The target is a lasso peptide biosynthesis protein from Gammaproteobacteria.

Target sequence: MDKIGGIEIKVAKNWIMNAMAIGERENDRLLSDIFSVYLESMLHNQWRGACHDLSTAFYMTLSEYDLKPTLCTGVVRSESNDLFDHSWVEINNKIYDFAICYPLTQGKVVSPPIFA

Starting nanobody, numbered sequentially along the chain: QWQLVESGGGLVQAGGSLRLSCTASGFTFKRFILGWYRQTAGNEREWVAFILPFGGSFYADSVEGRFTISRDNAKNTVYLQMNSLKPEDTAVYYCAAEGEDVEGDEPIEYWGQGTPVTVSS

A model of the two together, with the target as the first chain:
Amino acid sequence: MDKIGGIEIKVAKNWIMNAMAIGERENDRLLSDIFSVYLESMLHNQWRGACHDLSTAFYMTLSEYDLKPTLCTGVVRSESNDLFDHSWVEINNKIYDFAICYPLTQGKVVSPPIFA
Amino acid sequence: QWQLVESGGGLVQAGGSLRLSCTASGFTFKRFILGWYRQTAGNEREWVAFILPFGGSFYADSVEGRFTISRDNAKNTVYLQMNSLKPEDTAVYYCAAEGEDVEGDEPIEYWGQGTPVTVSS
């Protein structure tokens, strides 16, 4: 069974392509390219459960490009009612969260990556 | 009109190396996922390696450690370096470029014509 970073190849490819397609459609290519770099790096390096570090780095990169991000932290409830601490970024009340899709090895995938 | 052209295939002895190239015209690779696939007669085309738009690379278990995929977006070219070749690597090798259209979320797949590789004992 073909996987990358523990994720089915078809699913991971669709995640990458979807973020880039939305960026083209909404004329947000800079934002979607930066998001895609972080998503790709996370999967390639298998950085599971690294939402706080990765969201902070993403926030700092977006700030450098003057995209006015907000770094957010909170508690997330999965569909199985598990609670966990999480970090993500918001811009203009839209959510940008690639780390949600890549929990620790024992965790279950809660959501695909969120791009707006 | 788009085109993908593979080159670099040929006959090589087991233990040898080949470098495959695939160059695009009529479109640019920059935002595409690029891959190499291979096919023997009578079998389904199988995945060998792919590389994401920003350089993350992934390999089938059968080739990991021996093959390296890379991309040069400025030359619109993707490469497959094949080392320590085995007779079971004998196949026609295809490059592919995958993306989604902006409007419909439909996959776009572009395929080359293939370059044959033969690894002799």

Nothing here is measured in the laboratory: the structures are predicted, and each effect is judged by how a model rates the interface.

## Round 1: G99D

The substitution G99D places aspartate in the binder's CDR3, and predicted affinity falls sharply. Both glycine and aspartate only graze target M17. Elsewhere, binder R31 loses a salt bridge to target E24 and binder F54 a backbone hydrogen bond to target E40, although binder E103 gains a salt bridge to target R25. Such scattered changes suggest that glycine matters for the shape or fit of the loop. The starting design remains the template.

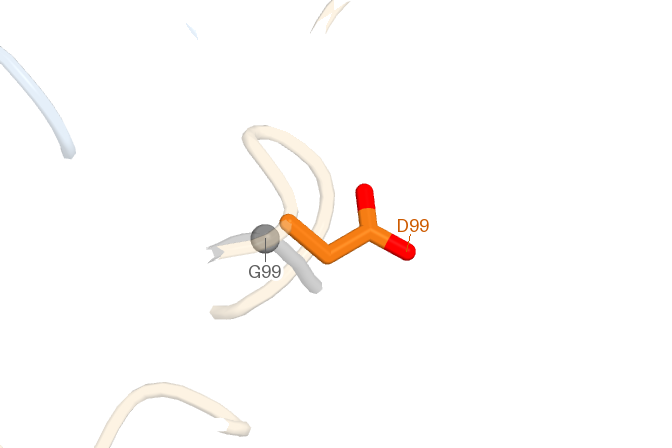
G99D is shown with the old binder laid onto the new pose, the old residue in gray and the new in orange; target residues, blue in the close-ups, are too distant to be drawn here. Only one of the repeated predictions is pictured each time, with dashes for its possible hydrogen bonds; only those that persist from model to model count as bonds in the text.

## Round 2: K30R

K30R, in CDR1, is favored by the calculation. The lysine has no consistent partner, whereas the arginine forms salt bridges with target E24 and D33 and lies against target R29 despite their like charges. Neighboring binder R31 gives up its own bridges to the same two acids. Arginine's broad guanidinium group can engage two carboxylates, and position 30 may present it at a better angle than position 31. K30R enters the template.

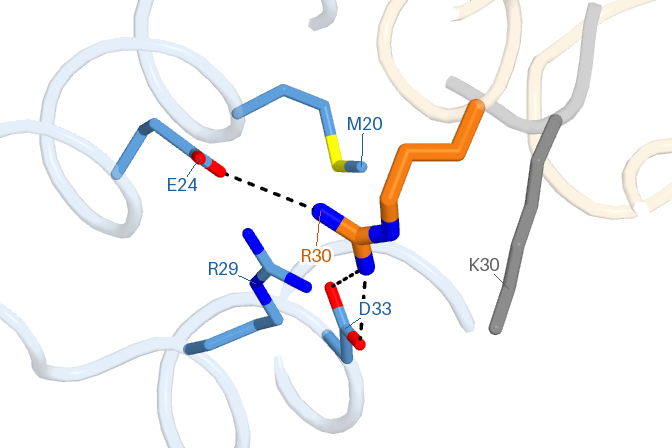
K30R is shown with target M20, E24, R29 and D33.

## Round 3: F54A

Predicted binding is improved by F54A in CDR2. The phenylalanine touches target M20, D33, S36, V37 and E40. Alanine keeps only the contacts with V37 and E40, including the backbone hydrogen bond to E40, and nearby binder residues lose contacts with target E40 and H44.

These losses do not explain the gain. One possibility is that the ring crowds the target helix, so that a methyl group fits with less strain. F54A is carried forward with K30R.

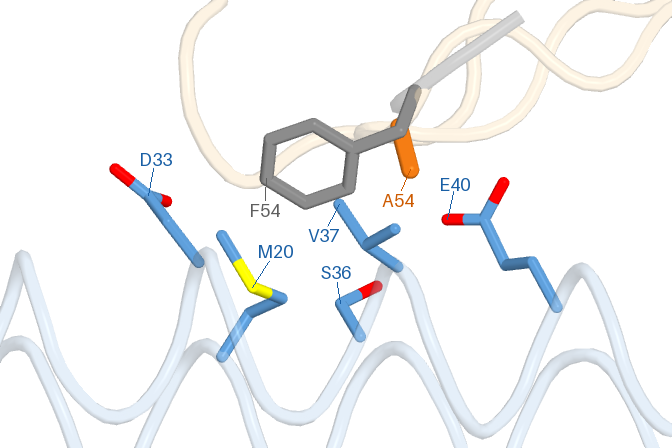
F54A is shown with target M20, D33, S36, V37 and E40.

## Round 4: G56R

G56R, also in CDR2, is predicted to destabilize the complex severely. In the template, the glycine backbone hydrogen-bonds to target E40. Arginine might seem a natural partner for that acid, but the model cannot place the variant reliably, so the cause remains open. The template keeps G56.

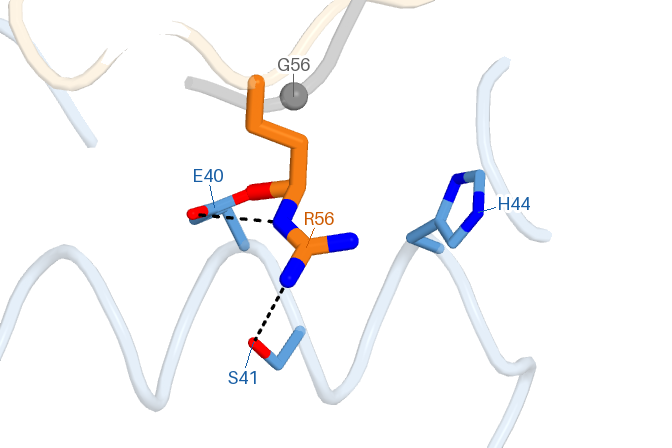
G56R is shown with target E40, S41 and H44.

## Round 5: G99V

The CDR3 variant G99V is far inferior by the score. Valine makes no more than glycine's marginal contact with target M17, yet the binder shifts on the target. Binder R30 loses its salt bridges to target E24 and D33, while binder R31 recovers one to E24. A branched side chain plausibly alters the loop enough to disturb CDR1 as well. The substitution is discarded.

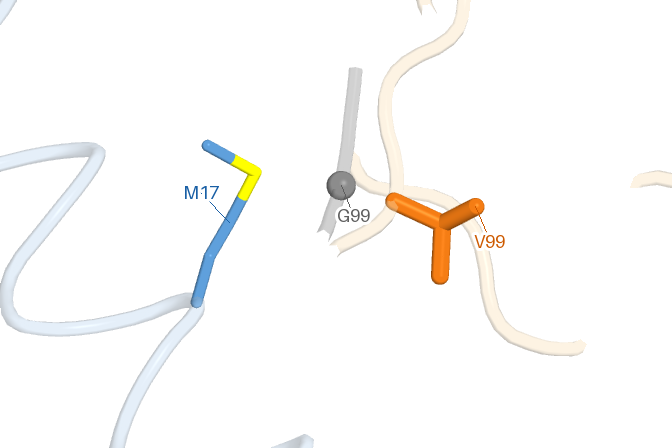
G99V is shown with target M17.

## Round 6: G99Y

With G99Y, predicted affinity again falls steeply. The template's glycine just brushes target M17, and the tyrosine variant has no dependable binding arrangement to compare with it. Acidic, aliphatic and aromatic replacements all fare badly, which points to a need for glycine's small size or backbone freedom. The template is unchanged.

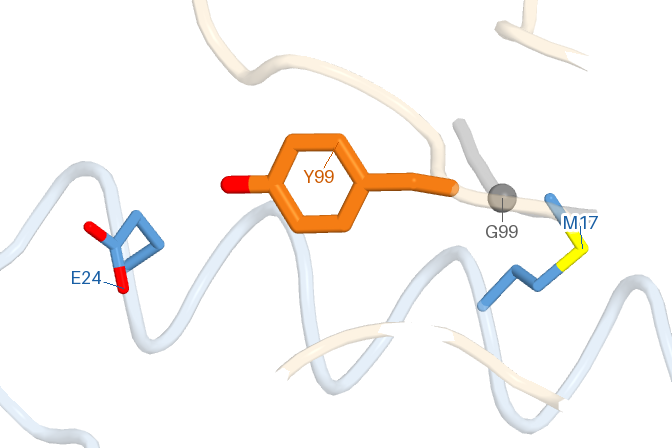
G99Y is shown with target M17 and E24.

## Round 7: I33D + F50D

The pair I33D + F50D is strongly disfavored by the calculation. In the template, I33 of CDR1 rests against target K13 and M17, and F50 of CDR2 covers target I4, I9 and K13. With two aspartates, the binder's placement becomes uncertain.

Although the lysine offers a positive charge, this surface is mostly nonpolar, and burying carboxylates there probably costs too much in lost hydration. The effect cannot be divided between the substitutions, and neither is kept.

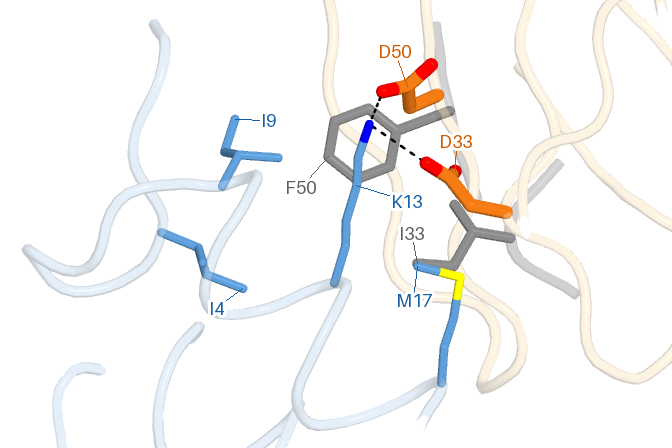
I33D + F50D is shown with target I4, I9, K13 and M17.

## Round 8: R31E + E100W

Predicted binding is greatly reduced by R31E + E100W. Beforehand, R31 in CDR1 lies against target M20 and E24, while E100 in CDR3 contacts target M17, N18 and A21 and hydrogen-bonds to N18. The variant yields no trustworthy complex. Glutamate at position 31 could repel target E24, tryptophan could be too bulky for the helix surface, or both. The template retains R31 and E100.

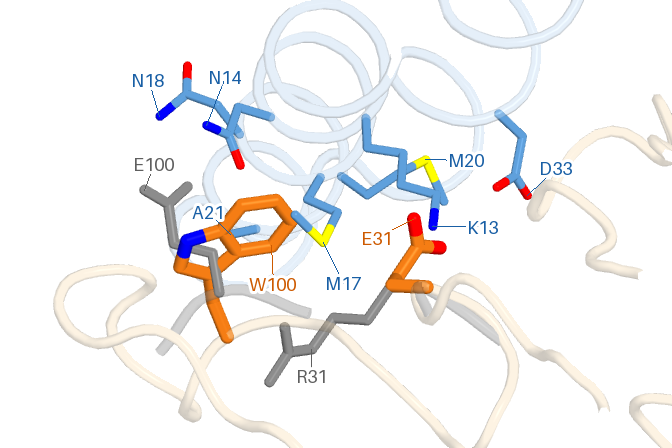
R31E + E100W is laid onto the earlier design's pose, with target K13, N14, M17, N18, M20, A21 and D33.

## Round 9: G99I

G99I is predicted to destabilize the complex to a large degree. Isoleucine, like glycine, scarcely reaches target M17. As with valine, the binder moves and its R30 parts from target E24, R29 and D33. A new contact between binder I33 and target M20 evidently does not compensate. Extra hydrophobic bulk here seems to displace the binder without finding a pocket, and glycine stays.

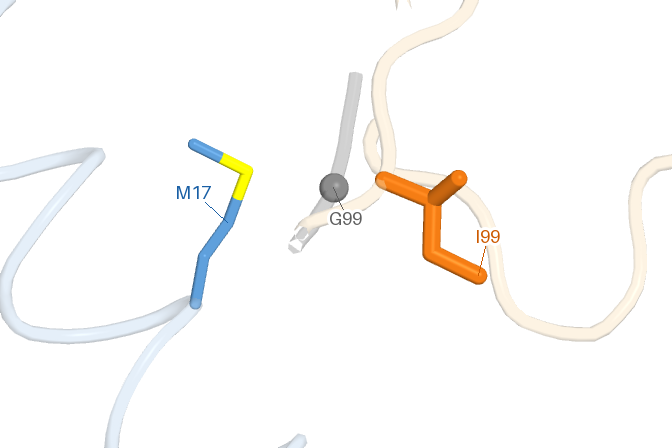
G99I is shown with target M17.

## Round 10: I33L

I33L exchanges one isomer for another in CDR1, and predicted affinity falls a long way. Isoleucine contacts target K13 and M17, but leucine keeps only M17. The binder also settles differently, and its R30 loses the bridges to target E24 and D33. Because the two side chains are alike in size and hydrophobicity, the position of the branch is the likely cause. The template keeps I33.

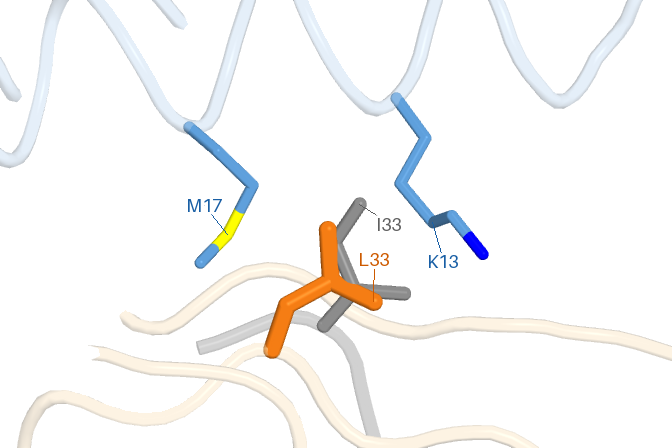
I33L is shown with target K13 and M17.

## Round 11: E100F

The calculation heavily disfavors E100F in CDR3. Glutamate lies along target M17, N18 and A21 and hydrogen-bonds to N18, whereas phenylalanine touches only A21. Once more the binder is displaced and its R30 salt bridges break. A rigid ring may be unable to follow the helix surface as a smaller side chain can. E100 is retained.

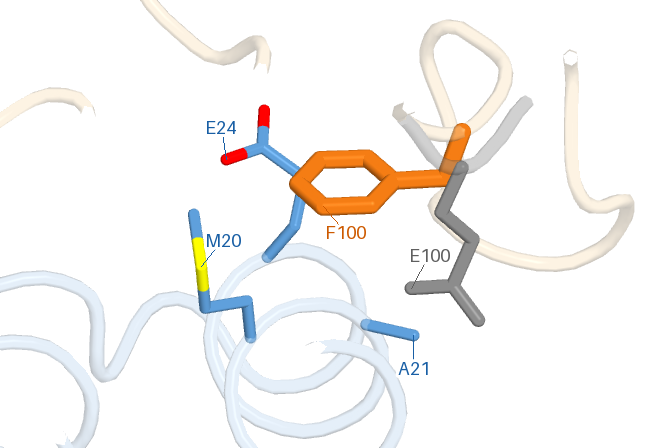
E100F is shown with the old binder laid onto the new pose, beside target M20, A21 and E24.

## Round 12: G56F + F58Y

With G56F + F58Y in CDR2, predicted affinity rises. Position 56 trades a backbone hydrogen bond to target E40 for side-chain packing against target E40, S41 and H44. At position 58, tyrosine preserves phenylalanine's contacts with target M1 and I4 and adds both packing and a hydrogen bond to H44.

Aromatic rings pack well against histidine, and the tyrosine hydroxyl offers it a polar partner. Either substitution or both may account for the gain, since neither is tested alone. Both join K30R and F54A in the template.

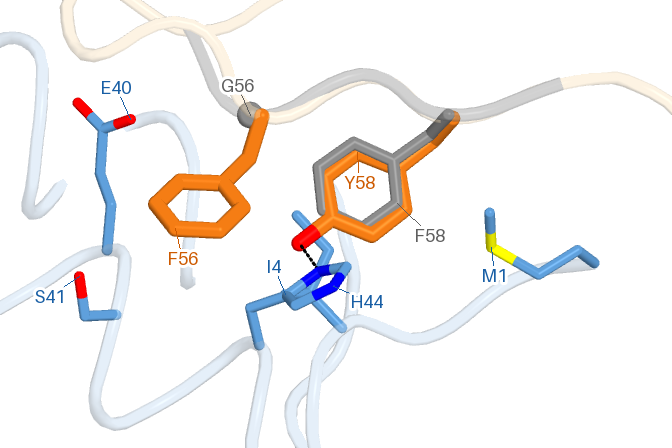
G56F + F58Y is shown with target M1, I4, E40, S41 and H44.

## Round 13: E100I

Predicted binding is essentially unchanged by E100I. Isoleucine loses glutamate's hydrogen bonds to target N18 but maintains the packing against M17, N18 and A21. Phenylalanine, tried on an earlier template, loses most of that packing, so fit appears to matter more here than charge or hydrogen bonding. With no clear advantage to the change, the template keeps E100.

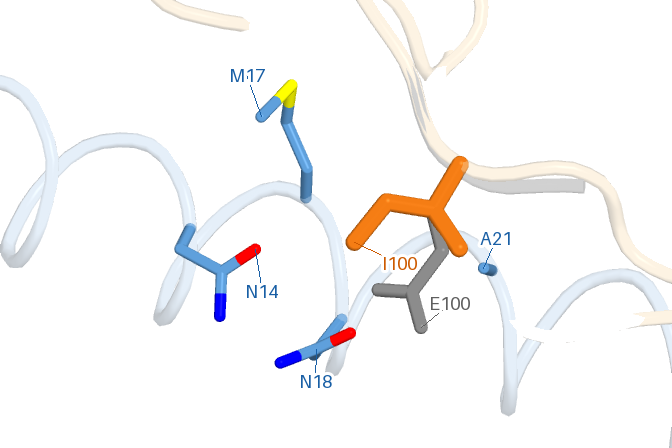
E100I is shown with target N14, M17, N18 and A21.

## Round 14: I33P + V102S

I33P + V102S is far inferior to the template by the score. Proline still touches isoleucine's partners, target K13 and M17. In CDR3, V102 sits against target A21, E24 and R25 and hydrogen-bonds through its backbone to R25, while serine holds no lasting contact. Binder P53 also loses target M20, and binder E100 loses target M17. Proline may distort the backbone and serine may offer too little nonpolar surface, but their effects are not separable. Both are discarded.

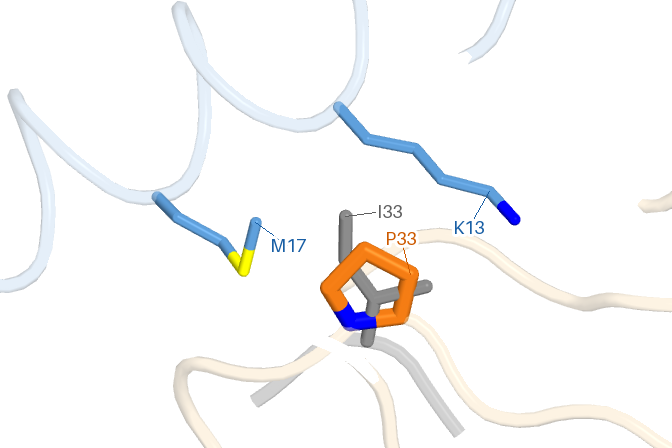
I33P is shown with target K13 and M17.

## Round 15: E98W + V102Y

Predicted affinity falls with E98W + V102Y, both in CDR3. E98 packs against target K13 and forms a salt bridge with it, whereas tryptophan merely skims target M17. Tyrosine at position 102 keeps target E24 but loses valine's contacts with A21 and R25. The larger side chains thus engage less of the target, and either the lost charge pair or the poorer fit could be responsible. Neither is carried forward.

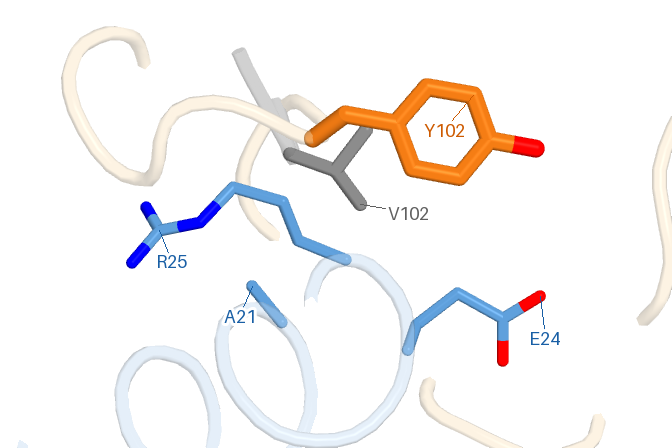
V102Y is shown with target A21, E24 and R25.

## Round 16: Y58H + V102N

Y58H + V102N is predicted to destabilize the complex. Histidine at position 58 retains target I4 but loses tyrosine's contacts with M1 and H44, including the hydrogen bond. Asparagine at position 102 reduces valine's contacts to a glancing one with target R25, although binder E103 gains a backbone hydrogen bond to that arginine. Lost packing at either site could explain the result, and the template stands.

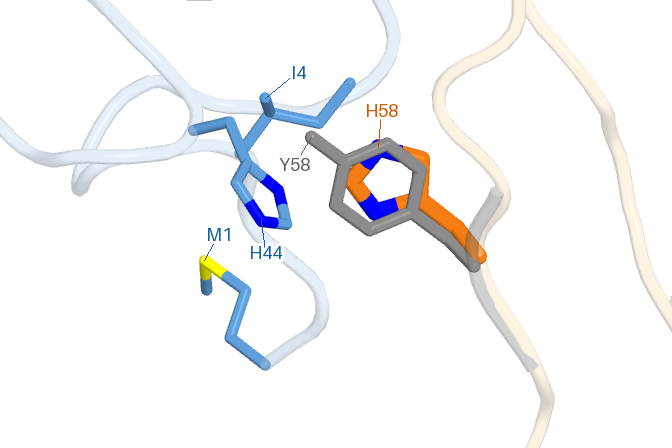
Y58H is shown with target M1, I4 and H44.

## Round 17: V102I

V102I leaves predicted binding about the same. Isoleucine preserves valine's packing against target A21 and E24 and the backbone hydrogen bond to R25, though it no longer packs against R25. A branched aliphatic residue seems sufficient here, with no evident benefit from the extra carbon. Valine is kept.

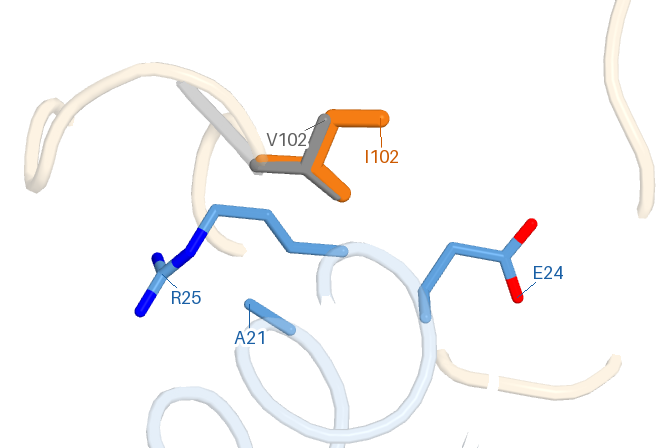
V102I is shown with target A21, E24 and R25.

## The resulting design

The best design is the template from round 12, K30R + F54A + G56F + F58Y. It is far superior to the starting nanobody by the score, and its interface is predicted with confidence.

Final sequence: QWQLVESGGGLVQAGGSLRLSCTASGFTFRRFILGWYRQTAGNEREWVAFILPAGFSYYADSVEGRFTISRDNAKNTVYLQMNSLKPEDTAVYYCAAEGEDVEGDEPIEYWGQGTPVTVSS

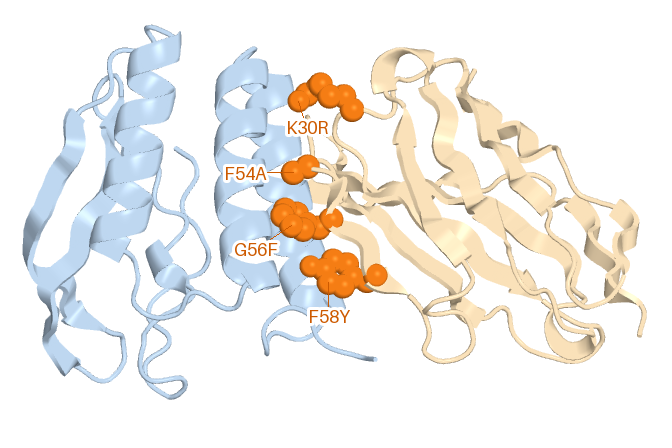
The final complex is shown with the target in pale blue, the binder in pale orange and the side chains that differ from the start as orange spheres.

## What the target wants from a binder

The predictions favor a closely fitted nonpolar center. Binder I33 and F50 cover target I4, I9, K13 and M17, while binder L52 and P53 meet target I16, and binder R31 and P53 meet target M20. Complementary charges flank this center, with arginine at binder position 30 pairing with target E24 and D33, and glutamate at 98 with target K13.

In CDR2, the calculation prefers alanine to phenylalanine at 54, and favors the combination of F56 and Y58 around target H44. In CDR3, it favors glycine at 99, a medium-sized residue such as glutamate or isoleucine at 100, and valine or isoleucine at 102.

The predictions argue against replacing binder G99, exchanging I33 even for leucine, and introducing arginine at 56 or phenylalanine at 100. Aspartates in the nonpolar center and polar or aromatic residues at 102 also look unfavorable, though that evidence comes only from paired substitutions. Several of the largest predicted losses accompany a shift that breaks the binder's R30 salt bridges, so the calculation appears to favor side chains that fit their own site while leaving the rest of the binder in place.